The target was a bacterial peptide-methionine (R)-S-oxide reductase.

Target sequence: MKKDKEYWKKNLDKMSYEVLRNAATEMPFSGKYNMFFDNGLYKCKGCGNVLFDSKSKFDSGCGWPSFDECIKGSIIYKEDNSLNRKRTEILCSNCDGHLGHVFDDGPTETGLRYCVNSASLNFKKD

Starting minibinder sequence: PFEGLSPKQRKIAEAVEEVAEEQMKIVEKLQKKAKKEGWSNEELQKEVQKAMEKTGLQEELEELLEKLEEEGLPDMPKLILYKIYPQ

Co-folded model of the target and the binder:
């Protein structure tokens, strides 16, 4: 899915625009999905692509929504060497919106922690 | 990090960075207190949100972001937000 900058500015609130299009990070503990555990699906706020199932969500204590598994084919992975850190950036596979990062320090059977900005997500209740 | 900004744009960007740094100092203090006192992560989140309301820092950040948009620099530099919030 390809849209120009004006489309994203018109269709996203400011924080979601900055996260999805400019790879900003929301303040930890500020996101509406940080301590939110209702059953449903998490979609890309930019394009509606289904990214995570609530069954994969867990309480990491890190201050951002955390998932131990993504929907198959929904995520692109890129190396991120910014800020003198070596991380793996995660992007929506449909619109290339920045979601956050994935780490291999997860506490569950997958060993993964997808650390995601609430501002990049819309929740759809079951 | 603010190269090419007008004096007014630079002042707003610097103020955004300062507010975010103050927010993170408060968050870090509350995280240490939570570990020491055995708070749940839900309690920690509530305390962070209460502190942001009490200090007015969240309102100040929102006002600064509105001013930045009015100045015709609607895209925040990635560096400011990455430097402050360590996701």
């Amino acid at each position: 899915m390809k849209k120009d900058k004006e489309y994203w500015k018109k269709n996203l609130d400011k924080m979601s625009y900055e996260v999805l299009r400019n790879a900003a990070t929301e303040m930890p503990f500020s996101g509406k999905y940080n301590m939110f555990f209702d059953n449903g699906l998490y979609k890309c706020k930019g394009c509606g692509n289904v990214l995570f199932d609530s069954k994969s969500k867990f309480d990491s204590g890190c201050g951002w929504p955390s998932f131990d598994e993504c929907i198959k084919g929904s995520i692109i992975y890129k190396e991120d060497n910014s800020l003198n850190r070596k991380r793996t950036e995660i992007l929506c596979s449909n619109c290339d919106g920045h979601l956050g990062h994935v780490f291999d320090d997860g506490p569950t059977e997958t060993g993964l922690r997808y650390c995601v900005n609430s501002a990049s997500l819309n929740f759809k209740k079951d | 990090p603010f190269e090419g900004l007008s004096p007014k744009q630079r002042k707003i960007a610097e103020a955004v960075e300062e507010v975010a740094e103050e927010q993170m100092k408060i968050v870090e203090k509350l995280q240490k207190k939570a570990k020491k006192e055995g708070w749940s992560n839900e309690e920690l989140q509530k305390e962070v949100q209460k502190a942001m309301e009490k200090t007015g820092l969240q309102e100040e950040l929102e006002e600064l972001l509105e001013k930045l948009e009015e100045e015709g620099l609607p895209d925040m530099p990635k560096l400011i937000l990455y430097k402050i919030y360590p996701q």

All complexes described here were modelled, and every binding outcome is a prediction from those models rather than a measurement.

## Candidate 1: positions 86 and 87

P86G with Q87E came out ahead of the starting design in the prediction, and this candidate became the parent. In the binder's terminal loop, E87 gave up hydrogen bonds to target C115 and N117 but formed a salt bridge with R113 and added F103 to its packing against W64 and C115. G86, like the proline, only grazed the target. Either the new charge pair or a more flexible tail may have helped.

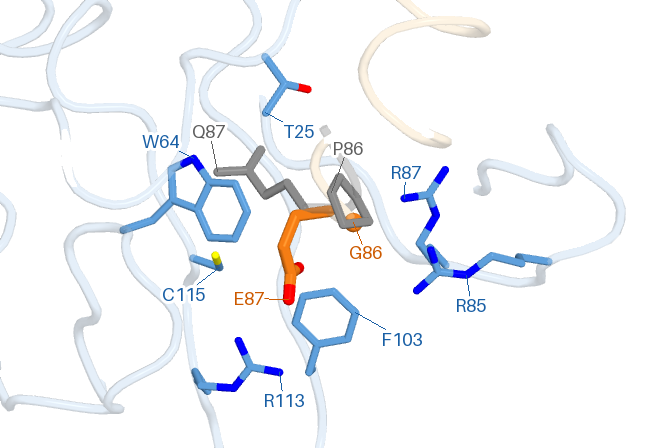
Binder edits Q87E and P86G near target W64, F103 and R113, with old side chains in gray, new ones in orange and target residues in blue. Only one of the repeated predictions is pictured each time, with dashes for its possible hydrogen bonds; the text counts only contacts that most of the models share.

## Candidate 2: positions 41 and 69

N41L with E69I brought a large predicted loss, and the parent was kept. On helix 2, L41 still touched target M35 but could not hydrogen-bond to D59. On helix 3, E69 had paired with target K5 and K9 and hydrogen-bonded to Y17, whereas I69 merely rested against N22. Both edits removed polar partners for charged target residues, a likely cause of the loss.

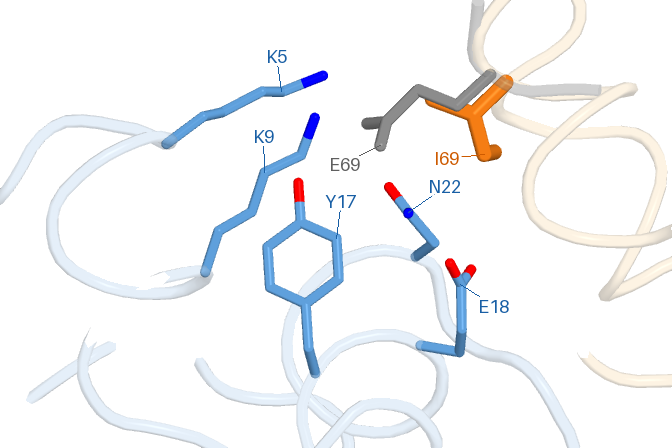
Binder edit E69I beside target K5, K9, Y17 and N22.

## Candidate 3: positions 78, 85 and 87

The combination of K78M, Y85F and E87D underperformed badly in silico and was dropped. On helix 4, M78 lost the lysine's salt bridge to target D80, while F85 preserved the tyrosine's packing along target T25 to P28. The shorter D87 lost contact with target W64, F103, R113 and C115. Suspicion therefore fell on positions 78 and 87.

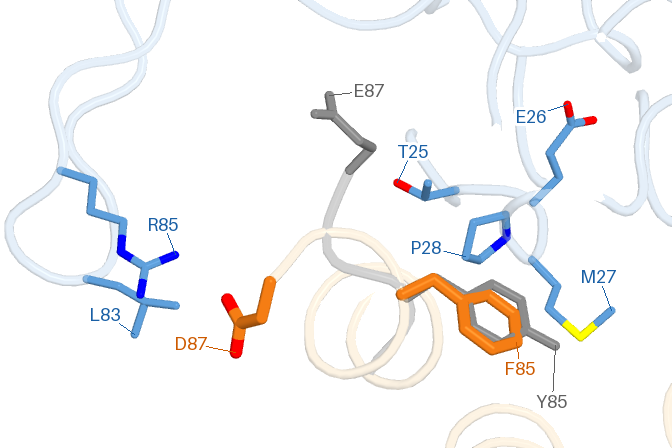
Binder edits E87D and Y85F near target T25 to P28 and R85, with the parent laid onto the new pose.

## Candidate 4: positions 62, 65 and 66

Together, E62P, L65R and E66D fell far behind in the prediction and were discarded. Binder positions 62 and 65 both stopped packing against target M15. D66 retained the salt bridge to target K14 but lay near the like-charged E18. Uncovering the methionine may have been costly, and proline could also have distorted helix 3.

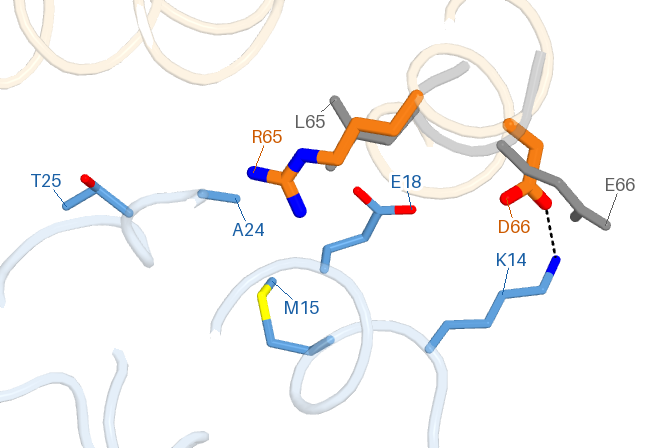
Binder edits L65R and E66D facing target K14, M15 and E18.

## Candidate 5: positions 78 and 82

K78I with Y82W was expected to hurt severely, so the parent stood. I78 stayed against target A23 without the salt bridge to D80. W82, also on helix 4, traded target L83 for packing on D80, S82 and H98, and added hydrogen bonds to T25 and the A23 backbone. These contacts apparently could not offset the missing charge pair, or the larger ring was itself a poor fit.

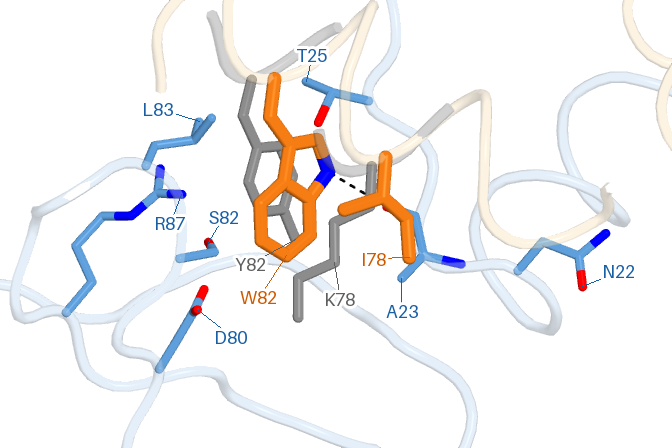
Binder edits Y82W and K78I near target A23, T25, D80 and S82.

## Candidate 6: positions 41, 69 and 87

A large predicted loss followed N41E, E69K and E87H, and none was retained. E41 replaced the hydrogen bond to target D59 with a nearby like charge, and K69 put a positive side chain against target K5, where there had been a salt bridge. H87 still packed on target W64 and C115 but lost R113. The mismatched charges offered the simplest explanation.

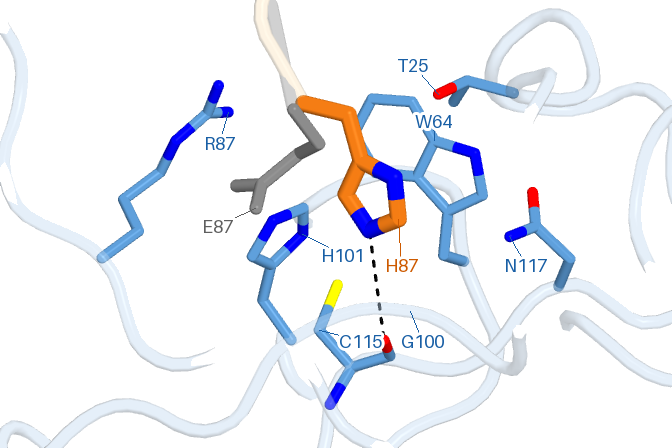
Binder edit E87H near target T25, W64 and C115.

## Candidate 7: positions 31 and 87

Q31N with E87A left the prediction essentially level, and the parent was unchanged. On helix 1, Q31 had only brushed target F29, and N31 made no lasting contact. A87 lost the salt bridge to target R113 but packed on T25 and W64, and its backbone hydrogen-bonded to target R85 and R87. This suggested that the salt bridge was dispensable while the terminus stayed seated against W64.

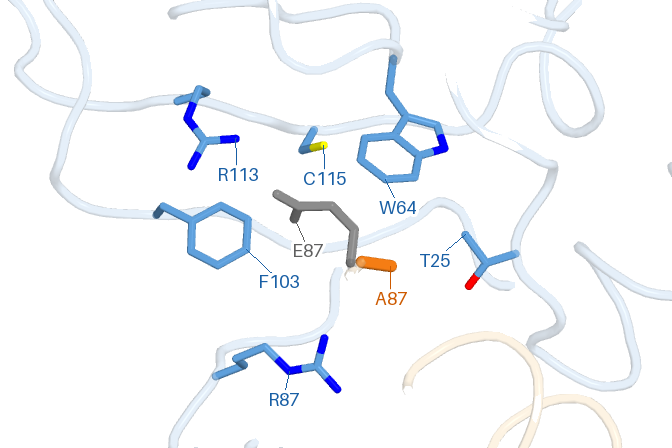
Binder edit E87A near target T25, W64 and R113.

## Candidate 8: positions 45, 65 and 81

Q45E, L65K and L81H together underperformed the parent in silico and were set aside. On helix 2, E45 kept a hydrogen bond to target N34 but lost the one to the G31 backbone, plausibly because a carboxylate cannot donate as an amide does. K65 abandoned the leucine's packing on target M15 and E18. H81 gained contact with target A24, which evidently did not compensate.

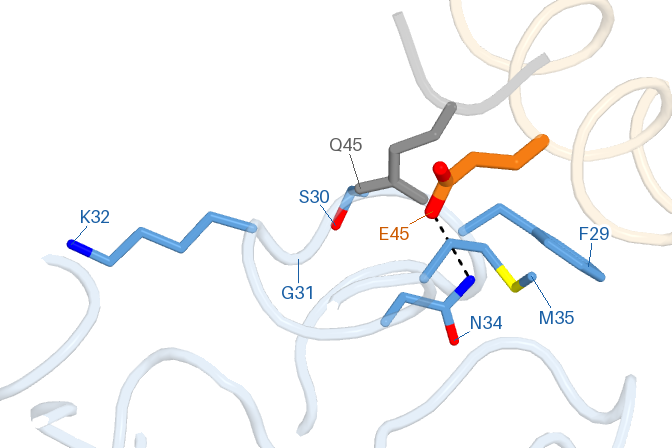
Binder edit Q45E beside target F29, G31, N34 and M35.

## Candidate 9: positions 45 and 78

With Q45L and K78T, the design came out far behind in the prediction and was not pursued. L45 still packed on target F29 but had no means of hydrogen-bonding to G31 or N34. T78 bonded to the backbone of target N22 and A23 instead of pairing with D80. Either the missing amide or the missing charge could have been responsible.

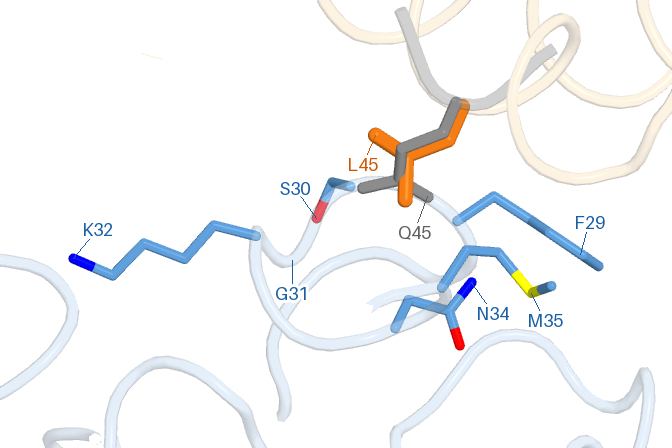
Binder edit Q45L beside target F29, G31 and N34.

## Candidate 10: positions 69 and 85

E69M with Y85N produced a steep predicted loss, leaving the parent in place. M69 packed on target K9, K14 and Y17 but formed no salt bridges. N85 left the target's T25 to P28 loop, where the aromatic ring had lain, and touched target R85 instead. The binder shifted and its K78 parted from target D80, suggesting that one or both original residues had anchored the pose.

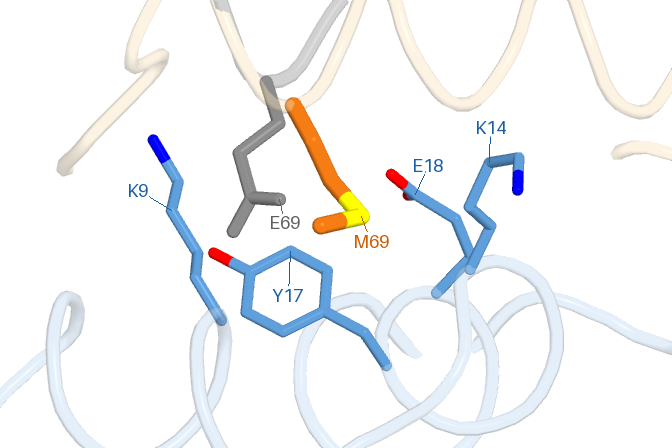
Binder edit E69M near target K9, K14 and Y17, with the parent laid onto the new pose.

## Candidate 11: positions 41 and 81

N41D and L81V were together expected to hurt greatly and were not carried forward. D41 kept the contact with target M35, but the hydrogen bond to D59 gave way to an encounter between negative charges. V81 packed on target T25, which the leucine had only skimmed. Since aspartate is nearly the same shape as asparagine, its charge was the likelier problem.

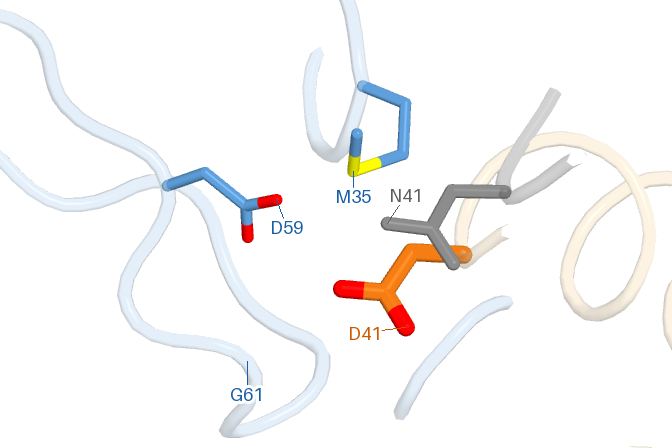
Binder edit N41D next to target M35 and D59.

## Candidate 12: positions 23, 27 and 82

Q23R, V27L and Y82R underperformed heavily in silico, and the parent remained. Previously, Q23 and V27 on helix 1 had packed on target M27, V27 also on F29, and Y82 on target L83, R87 and H101. The candidate could not be placed reliably on the target, so its contacts offered no explanation. Repulsion between binder R82 and target R87 was one possibility.

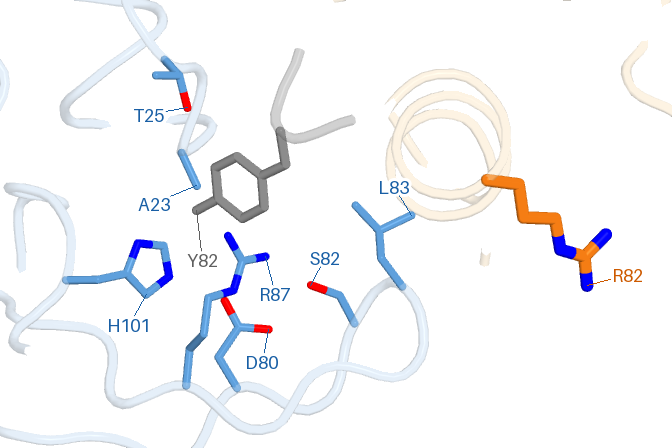
Binder edit Y82R near target D80, L83, R87 and H101, with the variant laid onto the parent's pose.

## Candidate 13: positions 66 and 69

The prediction placed E66R with E69Q behind the parent, and both edits were dropped. R66 touched target K14 without the former salt bridge. Q69 preserved the packing and hydrogen bond to target Y17 but lost the charge pairs with K5 and K9. This lysine-rich surface thus appeared to need negative charge on helix 3, beyond hydrogen bonding alone.

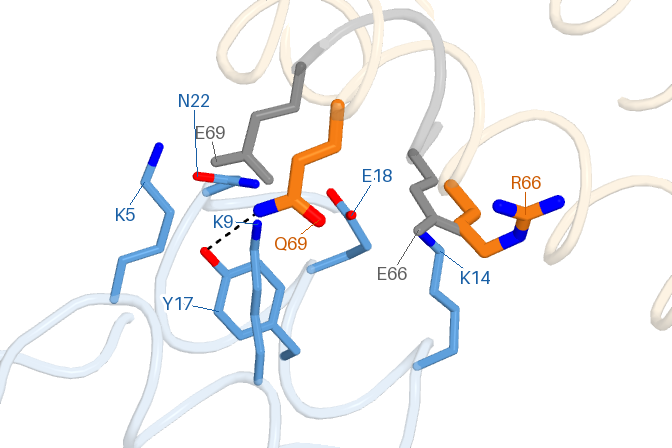
Binder edits E69Q and E66R facing target K5, K9, K14 and Y17.

## Candidate 14: positions 42 and 85

E42Y with Y85F outperformed the parent in silico and replaced it. Y42 on helix 2 made only glancing contact with target M35, as the glutamate had, and F85 covered the same target residues, T25 to P28, as the tyrosine. The contacts did not explain the gain, although they indicated that the hydroxyl at position 85 was unnecessary.

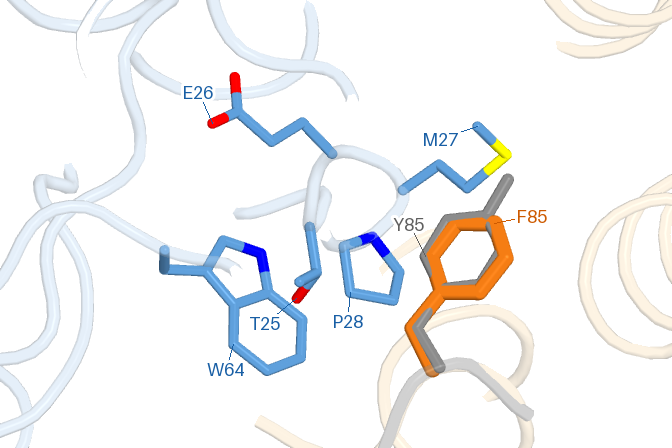
Binder edit Y85F against target T25, E26, M27 and P28.

## Candidate 15: positions 44 and 78

Adding L44T and K78Q to the new parent gave a large predicted loss, so neither was kept. On helix 2, the smaller, more polar T44 no longer held contact with target F29. Q78 remained against target A23 but lacked the charge to pair with D80. As with every earlier replacement of K78, that salt bridge vanished and the design fell far behind, though always alongside other edits.

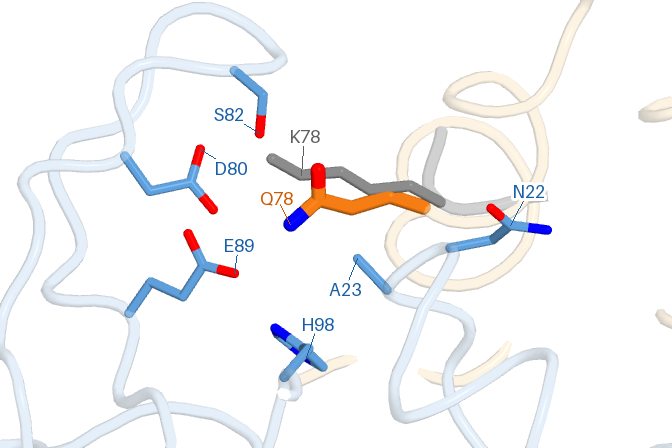
Binder edit K78Q near target A23 and D80.

## Candidate 16: positions 52, 82 and 87

M52E, Y82E and E87Q yielded a predicted gain, and the candidate became the parent. E52 on helix 2 packed on target M27 as the methionine had. E82 exchanged the tyrosine's packing for a salt bridge with target R87, despite lying near D80. The restored Q87 gave up target R113 and F103 but regained T25 and the hydrogen bond to N117. The gain could not be assigned to any one edit.

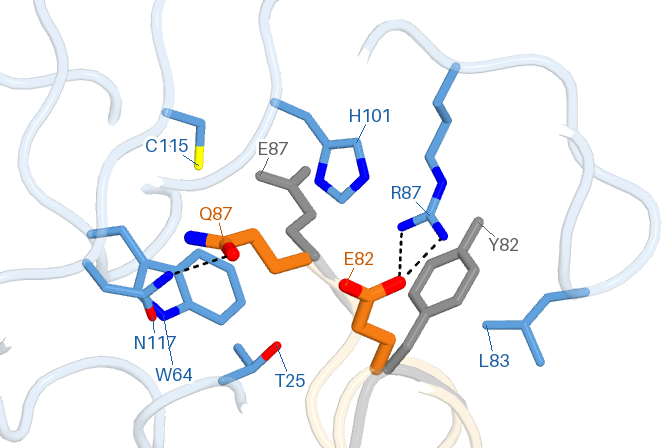
Binder edits E87Q and Y82E near target T25, W64, R87 and N117.

## Candidate 17: positions 44, 52 and 82

L44M, E52M and E82Q made no appreciable difference to the prediction, and the parent was retained. M44 preserved the packing on target F29, and M52 that on M27. Q82 replaced the salt bridge with hydrogen bonds to target R87 and the A23 backbone, and removed the like charge near D80. A neutral polar residue therefore seemed to serve about as well as an acid here.

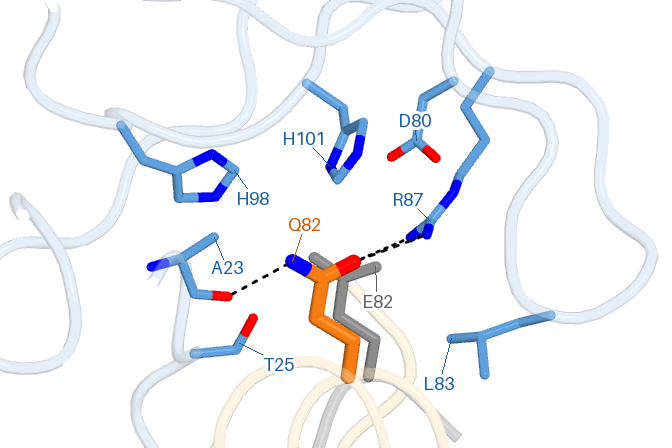
Binder edit E82Q near target A23, D80 and R87.

## The resulting design

Candidate 16 was the best overall, with a confidently modelled interface, and came out far ahead of the starting design in the prediction. It carried E42Y, M52E, Y82E, Y85F and P86G, with position 87 returned to glutamine.

Final sequence: PFEGLSPKQRKIAEAVEEVAEEQMKIVEKLQKKAKKEGWSNYELQKEVQKAEEKTGLQEELEELLEKLEEEGLPDMPKLILEKIFGQ

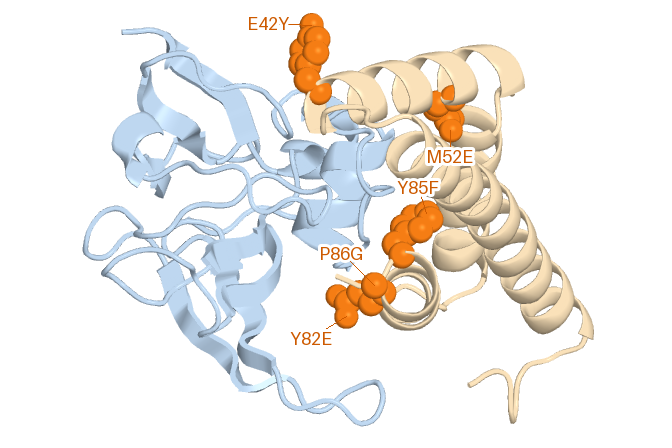
The final complex, with the target in pale blue, the binder in pale orange and side chains that differ from the start as orange spheres.

Because edits were always combined, the preferences at individual positions remained inferences. The predictions most consistently favored matched charges and polar partners: glutamates at binder positions 66 and 69 facing the target's lysines, lysine at 78 against target D80, and neutral amides at 41 and 45 for target D59 and for G31 and N34. They also favored an aromatic ring at 85 along target T25 to P28, leucine or methionine at 44 against target F29, and leucine at 65 beside the target's M15 and E18. Binder position 82 accommodated tyrosine, glutamate or glutamine near target R87, and position 87 accepted glutamine, glutamate or alanine, each packed on target W64.

The predictions disfavored designs that put an acid at binder position 41, positive charges or proline on the contacting face of helix 3, tryptophan or arginine at 82, or a small polar residue at 44 or 85. Above all, they argued against giving up the polar side chains at 41, 45, 69 and 78 for hydrophobic ones, even when the replacement still touched the target.